# Side-chain replacements in a minibinder against a DUF1805 protein

The target is a DUF1805 domain-containing protein from Euryarchaeota.

Target sequence: MEKKPGMFEEKTPGPIPGRDEEDHPFFFEKIVLNEKEIFGYIIPIGEVNLVFARTMQGIVGCGAIDVIALEKFGIPAVKVRPVDGDSIRNIDDLLGGEVTIVNAFARDAGVFQKMSGEEAIILLS

Starting binder sequence: MSELERIAEEMVKTIERIIEKGRKGESYRDEYRELVRLAGKFADAAGGDLDELYDLALAIFRAMNLSPEEREKVLKSSGRRIVEILKEALQ

Modelled complex:
């Protein structure tokens, strides 16, 4: 039985032409949590990735996401740190990450520090 | 009644709904969010520390993943402790 990350595997990544000597593909995949489909994004930036999930209400992302700046625009946002390794590299690391920063709008949705990234995504869906 | 008492009363009603839904095996995610919102309003009005209330709310949220028997125990004990905290703050 084949298990697929979802239909985003069939979409062409959308790199930004002419930006960099390296072609850095833009990947996104479908995350299914509590029977809801949520989109995760992985953008290589050198030796690390910019990784985040967009939910119905907001964003859960790696350490590069400026959750306080997003608060100024009314966007619920949550930052996670890796629990294994040095960075959030992919969607699995995001889901297993530990919430460190929660802006006011994400806090209103019930997200706290020390939750998992998966729990934060569920609460923001 | 005072604003603090009104918020506490709403929190108790929300806890009762959470316990009822948990017993039925229904999702209480919306009730959890309301409980957290009310806890924030309570702490603002009382000038208190939210840490224990949030720890208990987190236990209530995570109880969705427990067996029915374990969930019932966690919801009742956490709910009871929240009510105690509210009563102490209102004295």
């Amino acid at each position: 039985m084949e298990k697929k990350p979802g239909m985003f595997e069939e979409k062409t990544p959308g790199p930004i032409p002419g930006r960099d000597e390296e072609d850095h593909p833009f990947f996104f995949e479908k995350i299914v949590l509590n029977e809801k489909e949520i989109f995760g994004y992985i953008i290589p930036i050198g030796e690390v990735n910019l990784v985040f999930a967009r939910t119905m209400q907001g964003i859960v992302g790696c350490g590069a996401i400026d959750v306080i700046a997003l608060e100024k625009f009314g966007i619920p946002a949550v930052k996670v740190r890796p629990v294994d390794g040095d960075s959030i590299r992919n969607i699995d690391d995001l889901l297993g990450g530990e919430v460190t920063i929660v802006n006011a709008f994400a806090r209103d949705a019930g997200v706290f520090q020390k939750m998992s990234g998966e729990e934060a995504i569920i609460l923001l869906s | 009644m005072s604003e603090l008492e009104r918020i506490a009363e709403e929190m108790v009603k929300t806890i009762e709904r959470i316990i009822e839904k948990g017993r039925k095996g229904e999702s209480y995610r919306d009730e959890y969010r309301e409980l957290v919102r009310l806890a924030g309003k309570f702490a603002d009005a009382a000038g208190g520390d939210l840490d224990e209330l949030y720890d208990l709310a987190l236990a209530i949220f995570r109880a969705m993943n427990l067996s029915p028997e374990e969930r019932e125990k966690v919801l009742k004990s956490s709910g009871r402790r929240i009510v105690e905290i509210l009563k102490e703050a209102l004295q």

All structures and outcomes here are computational predictions about the interface, not measurements.

## The middle of helix 2

The first variant is V36G+G40N, and its predicted binding is greatly enhanced over the starting design. Binder V36 originally rests against target G110 and F112, which glycine only grazes. At binder position 40, asparagine replaces a glycine that has no steady partner. It lies against target R107 and hydrogen-bonds to the backbone of R107 and V111. Nearby, binder D44 gains a salt bridge to target R107.

An amide can both donate and accept hydrogen bonds, which suits exposed backbone, and removing the valine may let the helix come closer. Neither replacement can be credited alone. Both are carried forward in the reference, the best design so far, on which each new variant is built and against which it is judged.

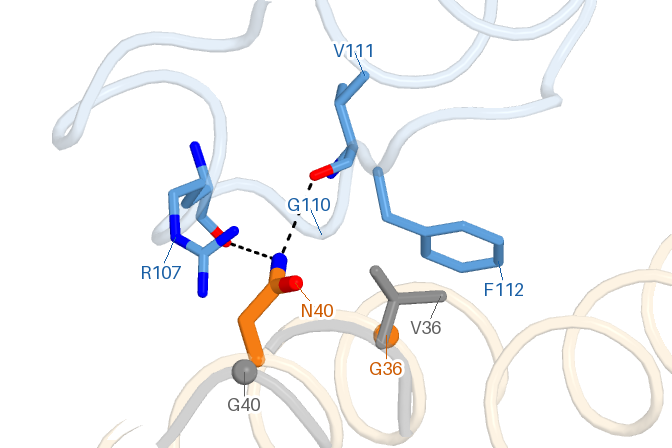
V36G+G40N near target R107, G110, V111 and F112, with the old binder overlaid on the new complex, old side chains gray, new ones orange and target residues blue. These views use one predicted model apiece and draw its polar contacts as dashes; the text follows the consensus of the predictions, so the two can differ.

## Helix 3 and the salt bridges

The binder with R62M should bind the target far less avidly than the reference. Binder R62 lies against target E119 and pairs with its negative charge. Methionine is long but uncharged, and with it the binder cannot be placed reliably on the target. Losing a polar partner for E119 may contribute, but there are no dependable new contacts to confirm it.

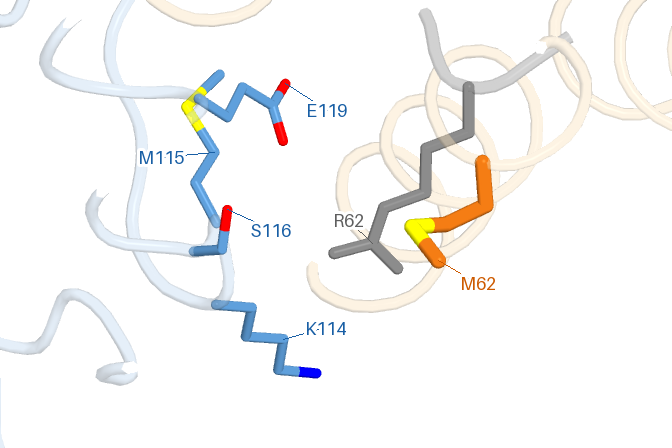
R62M beside target K114, M115, S116 and E119.

Under the D44Q+Y54V variant, interaction with the target is predicted to be disfavoured. Valine still touches target F112, as the tyrosine does, but neutral glutamine gives up the salt bridge to target R107. Binder N40 also loses its backbone hydrogen bonds with target R107 and V111. Disruption of this polar cluster could explain the decline, although the smaller side chain at binder position 54 may share the cost.

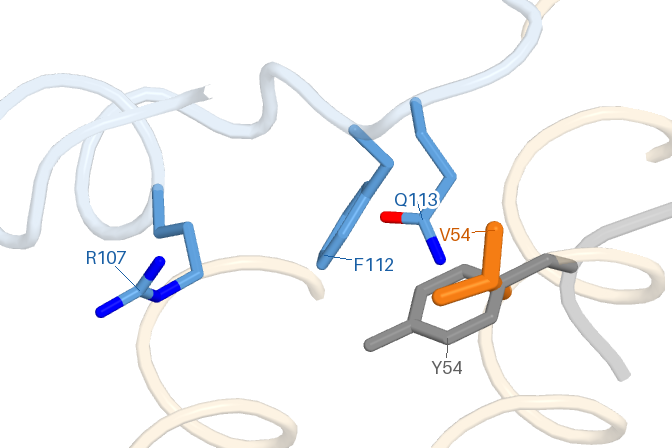
Y54V near target R107, F112 and Q113.

## Along the target's C-terminal helix

Here is the call for R29L: predicted binding is up. In the reference, binder R29 only brushes target N34, whereas leucine settles against target I122. A branched hydrocarbon is a natural partner for isoleucine, so the gain probably comes from exchanging a little-used charge for a hydrophobic contact. R29L joins the reference.

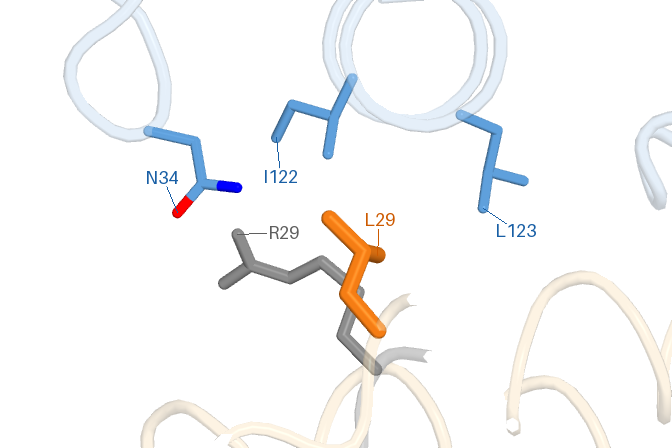
R29L near target N34, I122 and L123.

Engineered into the reference, R37K+R62E roughly preserves predicted binding. Lysine keeps both the positive charge of binder R37 and its contact with target D108. Glutamate at binder position 62 still lies against target E119, but the salt bridge gives way to two neighbouring negative charges. The contacts do not explain why this is tolerated, though it suggests that the bridge is not indispensable. Neither replacement is kept.

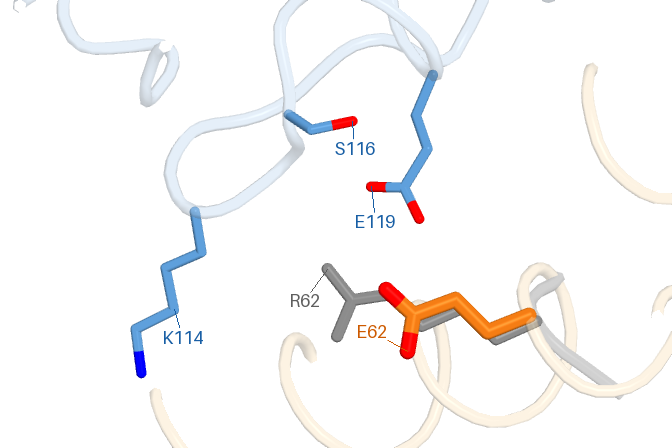
R62E beside target K114, S116 and E119.

For mutant L58Y+F61M, computed binding is greatly diminished. Binder L58 touches target F112 and K114, while tyrosine reaches F112, M115 and E119 and hydrogen-bonds to the last. Binder F61 spans target E119 and L123, but methionine retains only E119. The lost ring contact with L123 may outweigh the new hydrogen bond, or the tyrosine may be too bulky for its site.

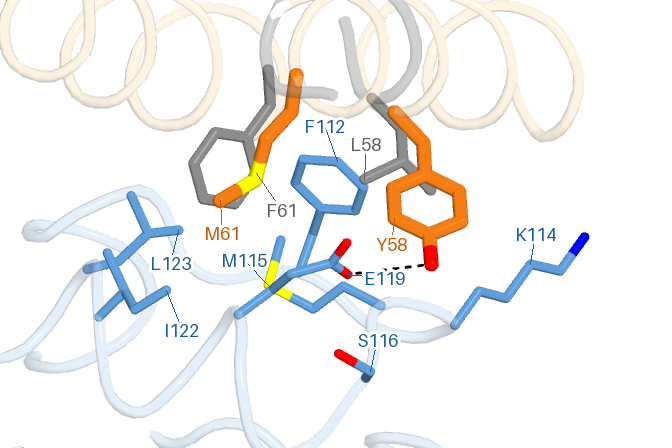
L58Y+F61M facing target F112, K114, M115, E119 and L123.

The binder with D44P+L58I should bind about as avidly as the reference. Isoleucine keeps the contact with target F112 and trades K114 for M115, a reasonable hydrophobic match. Proline, usually awkward in a helix, removes the salt bridge to target R107, and binder N40 loses some hydrogen bonding. New contacts from binder Y32 to target G110 and from binder R33 to target A109 may compensate. The reference is unchanged.

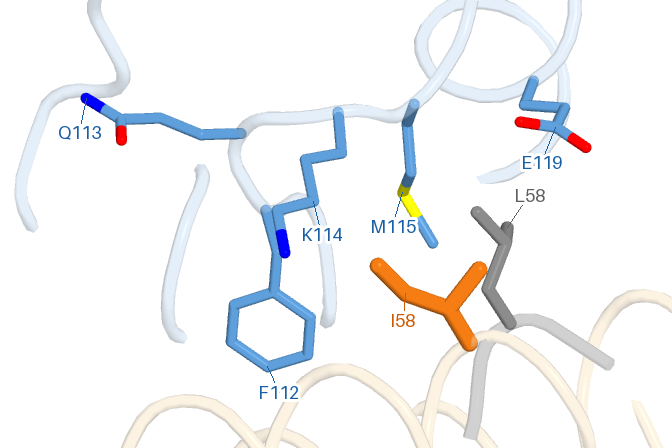
L58I near target F112, K114 and M115.

With R62N, interaction with the target is expected to be disfavoured. Arginine reaches target E119 and forms a salt bridge, but the much shorter asparagine finds no lasting partner. Binder F61 also loses target L123, and binder D51 loses its bridge to target K114. Since glutamate stays in touch with E119 and is tolerated, while methionine is not tolerated, this position may need both reach and a strongly polar tip.

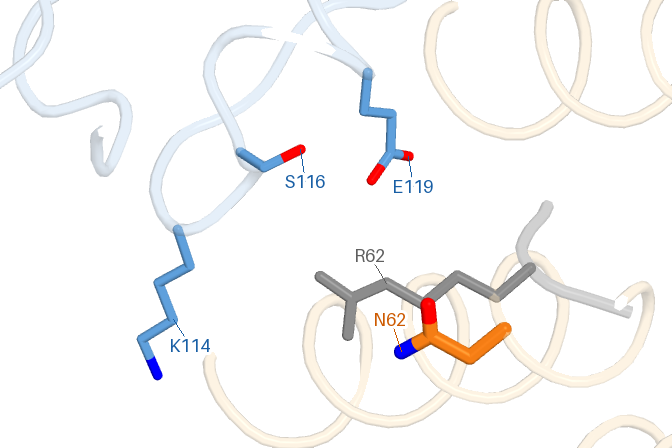
R62N beside target K114, S116 and E119.

The call for L29F+R62H is that predicted binding is sharply down. Locally, both replacements look plausible: phenylalanine touches target L123 as well as I122, and histidine exchanges the salt bridge to target E119 for a hydrogen bond. However, binder R33 loses hydrogen bonds to the backbone of target I122 and S125, and binder Y32 leaves target M115. The larger ring may displace its neighbours, or histidine may be a poor substitute for arginine.

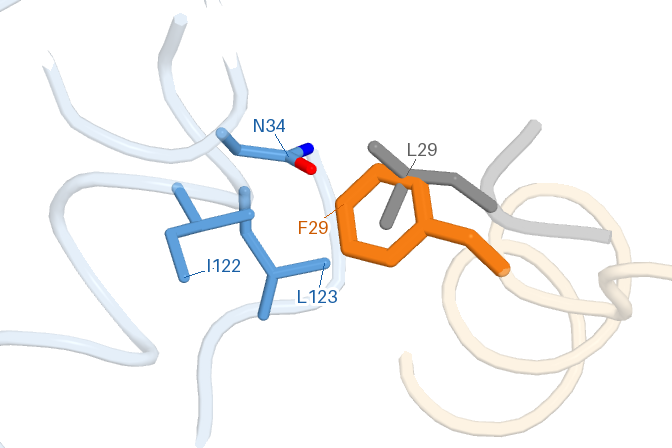
L29F near target N34, I122 and L123.

## Helix 2 and the target's exposed backbone

Introduced into the reference, R33H+G36S greatly loosens modelled binding. Binder R33 lies along target L123 and hydrogen-bonds to the backbone of I122, L123 and S125. Arginine suits such a helix end, where carbonyl oxygens are free to accept hydrogen bonds. The shorter histidine still touches L123 but bonds to the backbone of target A109 instead.

Serine, like the glycine before it, makes only glancing contacts, while binder L29, Y32 and R37 lose their respective contacts with target I122, M115 and D108. This suggests that the pair changes how helix 2 is seated.

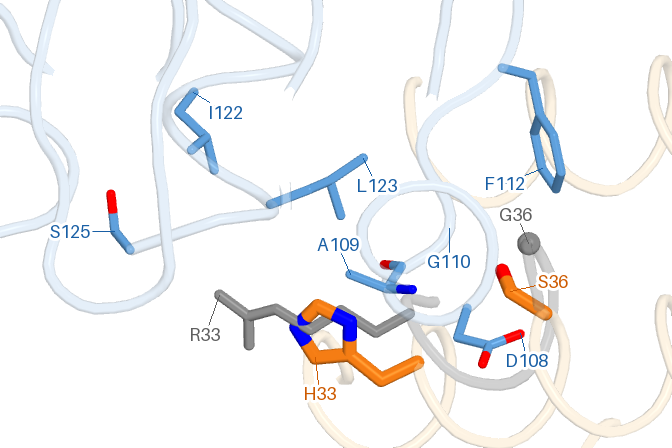
R33H+G36S facing target D108, A109, G110, I122, L123 and S125.

Mutant R33Y shows greatly diminished binding in the prediction. Tyrosine leans on target A109 and reproduces none of the arginine's hydrogen bonds to the end of the target chain. Binder F61 also parts from target L123. This single replacement ties the loss to position 33, where a rigid ring seems to fit poorly in the space used by a flexible chain.

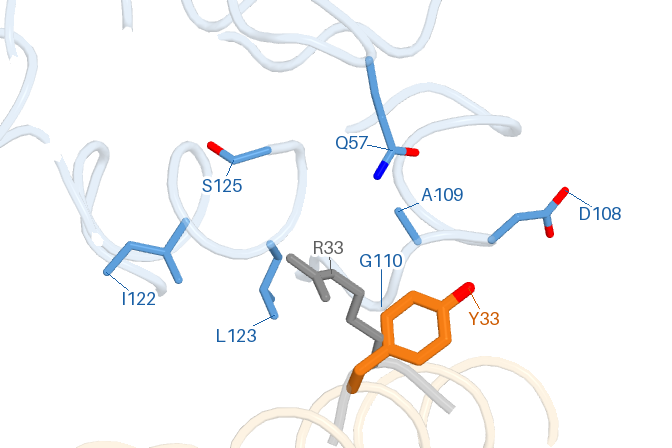
R33Y near target A109, I122, L123 and S125.

The binder carrying R33W+D51S should bind far less avidly than the reference. The replacements remove the arginine that bonds to the target backbone and the aspartate that pairs with target K114. No trustworthy arrangement of the complex emerges, so the new contacts are unknown. Poor accommodation of tryptophan would agree with the tyrosine result, but its effect cannot be separated from that of D51S.

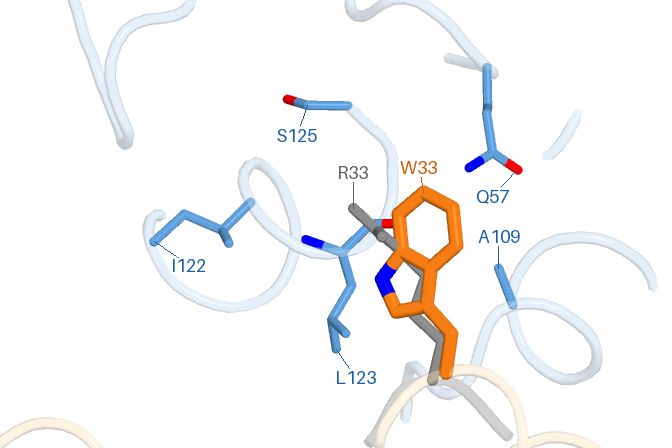
R33W near target Q57, A109, I122, L123 and S125.

Under the N40W variant, the predicted interaction is essentially unaffected. Tryptophan gives up the asparagine's hydrogen bonds with target R107, but still bonds to the backbone of target V111 and spreads across R107 and F112. Binder D44 and D51 lose their salt bridges, while binder Y32 gains contact with target G110. Broader packing appears to offset the polar losses, and the reference keeps N40.

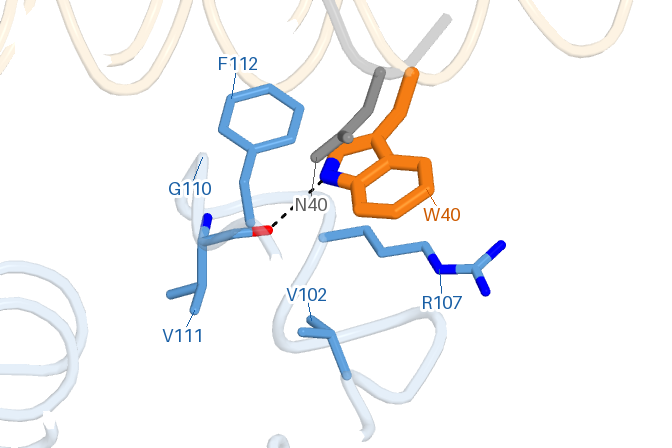
N40W beside target R107, G110, V111 and F112.

For N40E+D55Y, the computed call is that binding is far down. Glutamate only skims target R107 despite their opposite charges, and its carboxylate cannot donate hydrogen bonds to backbone as asparagine and tryptophan can. Tyrosine removes the salt bridge from binder D55 to target K114 and finds no steady partner. Binder L29 also loses target I122. The missing donor at position 40 is a plausible cause, though D55Y may contribute.

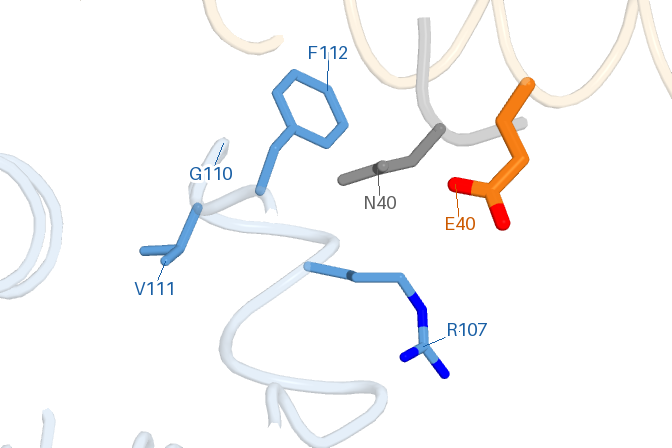
N40E beside target R107, G110, V111 and F112.

## The target loop from F112 to M115

Engineered into the reference, Y32F+L66D is predicted to tighten binding. Binder Y32 touches target M115 and L123, and phenylalanine keeps both while adding F112. Binder position 66 lies in a loop and has no lasting target contact as either leucine or aspartate. Removing the hydroxyl may let the ring sit better among hydrophobic side chains, although an indirect effect of L66D cannot be excluded. Binder N40 loses a hydrogen bond to target R107 along the way. Both replacements enter the reference.

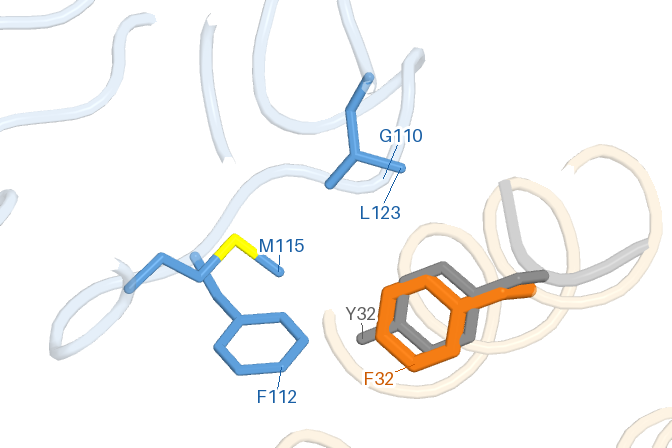
Y32F among target G110, F112, M115 and L123.

In mutant D51Q+D55Q, predicted binding is roughly preserved. Both aspartates on binder helix 3 form salt bridges with target K114, and neither glutamine holds a steady contact. Binder L58 loses touch with K114 too. These bridges seem to add little net benefit, perhaps because water competes well for exposed charges. The reference retains its aspartates.

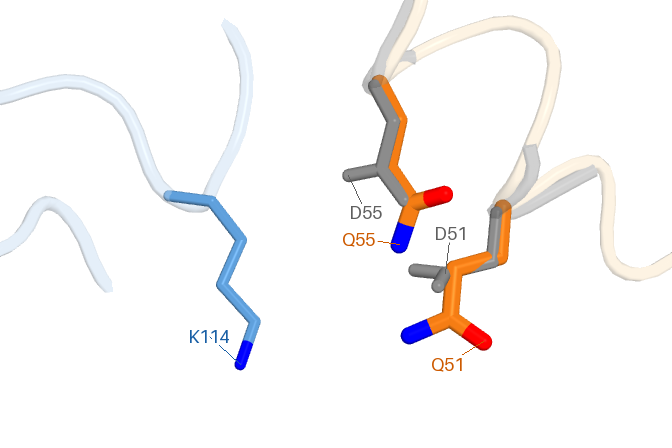
D51Q+D55Q beside target K114.

## The binder's arginines

With R33E+R62Q, the binder should hold the target far less avidly than the reference does. One original arginine bonds to the backbone of target I122, L123 and S125, and the other pairs with target E119. The variant's placement is too uncertain to read contacts from. Glutamate would plausibly be repelled by the carbonyl oxygens at the target's helix end, and the neutral glutamine may add to the loss.

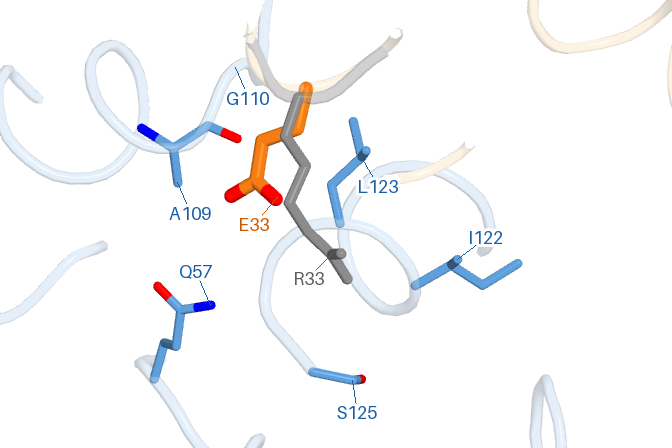
R33E, with the variant overlaid on the reference complex, near target A109, I122, L123 and S125.

Under the R33A+R37N variant, interaction is expected to be about the same. Asparagine maintains the contact with target D108. Alanine loses all the hydrogen bonds of binder R33 and only brushes target A109, G110 and L123, so the contacts do not account for the tolerance. The result suggests that the earlier losses involving position 33 owe more to the incoming ring or negative charge, or to accompanying replacements, than to the absence of arginine. This pair is not carried forward.

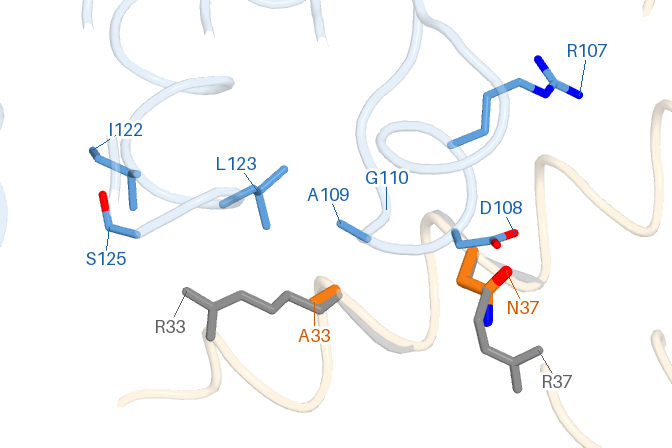
R33A+R37N facing target D108, A109, G110 and L123.

## Helix 3 against target F112

Here is the call for Y54M: predicted binding is flat. Methionine rests on target F112 as tyrosine does, and binder D51 loses its salt bridge to target K114 at no evident cost. A flexible hydrophobic chain seems able to stand in for the aromatic ring here. The reference keeps Y54.

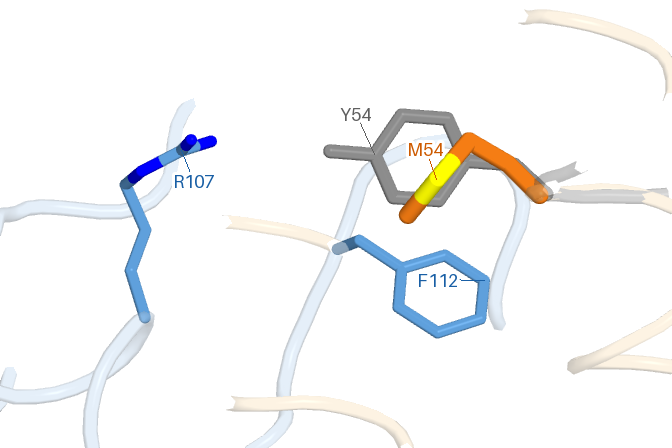
Y54M near target R107 and F112.

## The whole interface

The best design overall is R29L+Y32F+V36G+G40N+L66D. It is predicted to bind far better than the starting design, and its interface is modelled with confidence.

Final binder sequence: MSELERIAEEMVKTIERIIEKGRKGESYLDEFRELGRLANKFADAAGGDLDELYDLALAIFRAMNDSPEEREKVLKSSGRRIVEILKEALQ

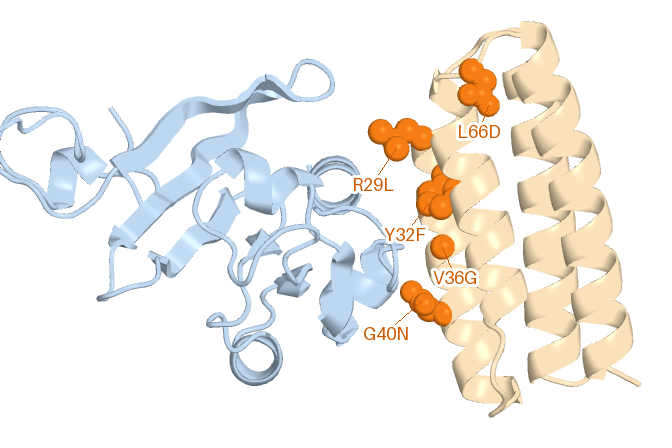
The final complex, with the target pale blue, the binder pale orange and side chains that differ from the start shown as orange spheres.

The predictions favour a hydrophobic face on binder helices 2 and 3 that covers target F112, M115, I122 and L123. On the binder, this means leucine at 29 and phenylalanine at 32 and 61, with tyrosine or methionine at 54 and leucine or isoleucine at 58. Beside that face, they favour glycine at 36 together with a hydrogen-bond donor at 40, either asparagine or tryptophan, that reaches the backbone of target V111.

Arginine suits binder position 33, where it caps the target's last helix. Alanine is tolerated there alongside R37N, but every variant with a ring or glutamate at 33 fares much worse. Arginine is also the best-supported choice at binder position 62, opposite target E119, although glutamate is tolerated alongside R37K. The salt bridges to target K114 appear optional.

The clearest replacements to avoid are R33Y, R62M and R62N, each of which lowers predicted binding by itself. The predictions also disfavour L58Y+F61M, N40E+D55Y, L29F+R62H and D44Q+Y54V, without showing which member of each pair is responsible.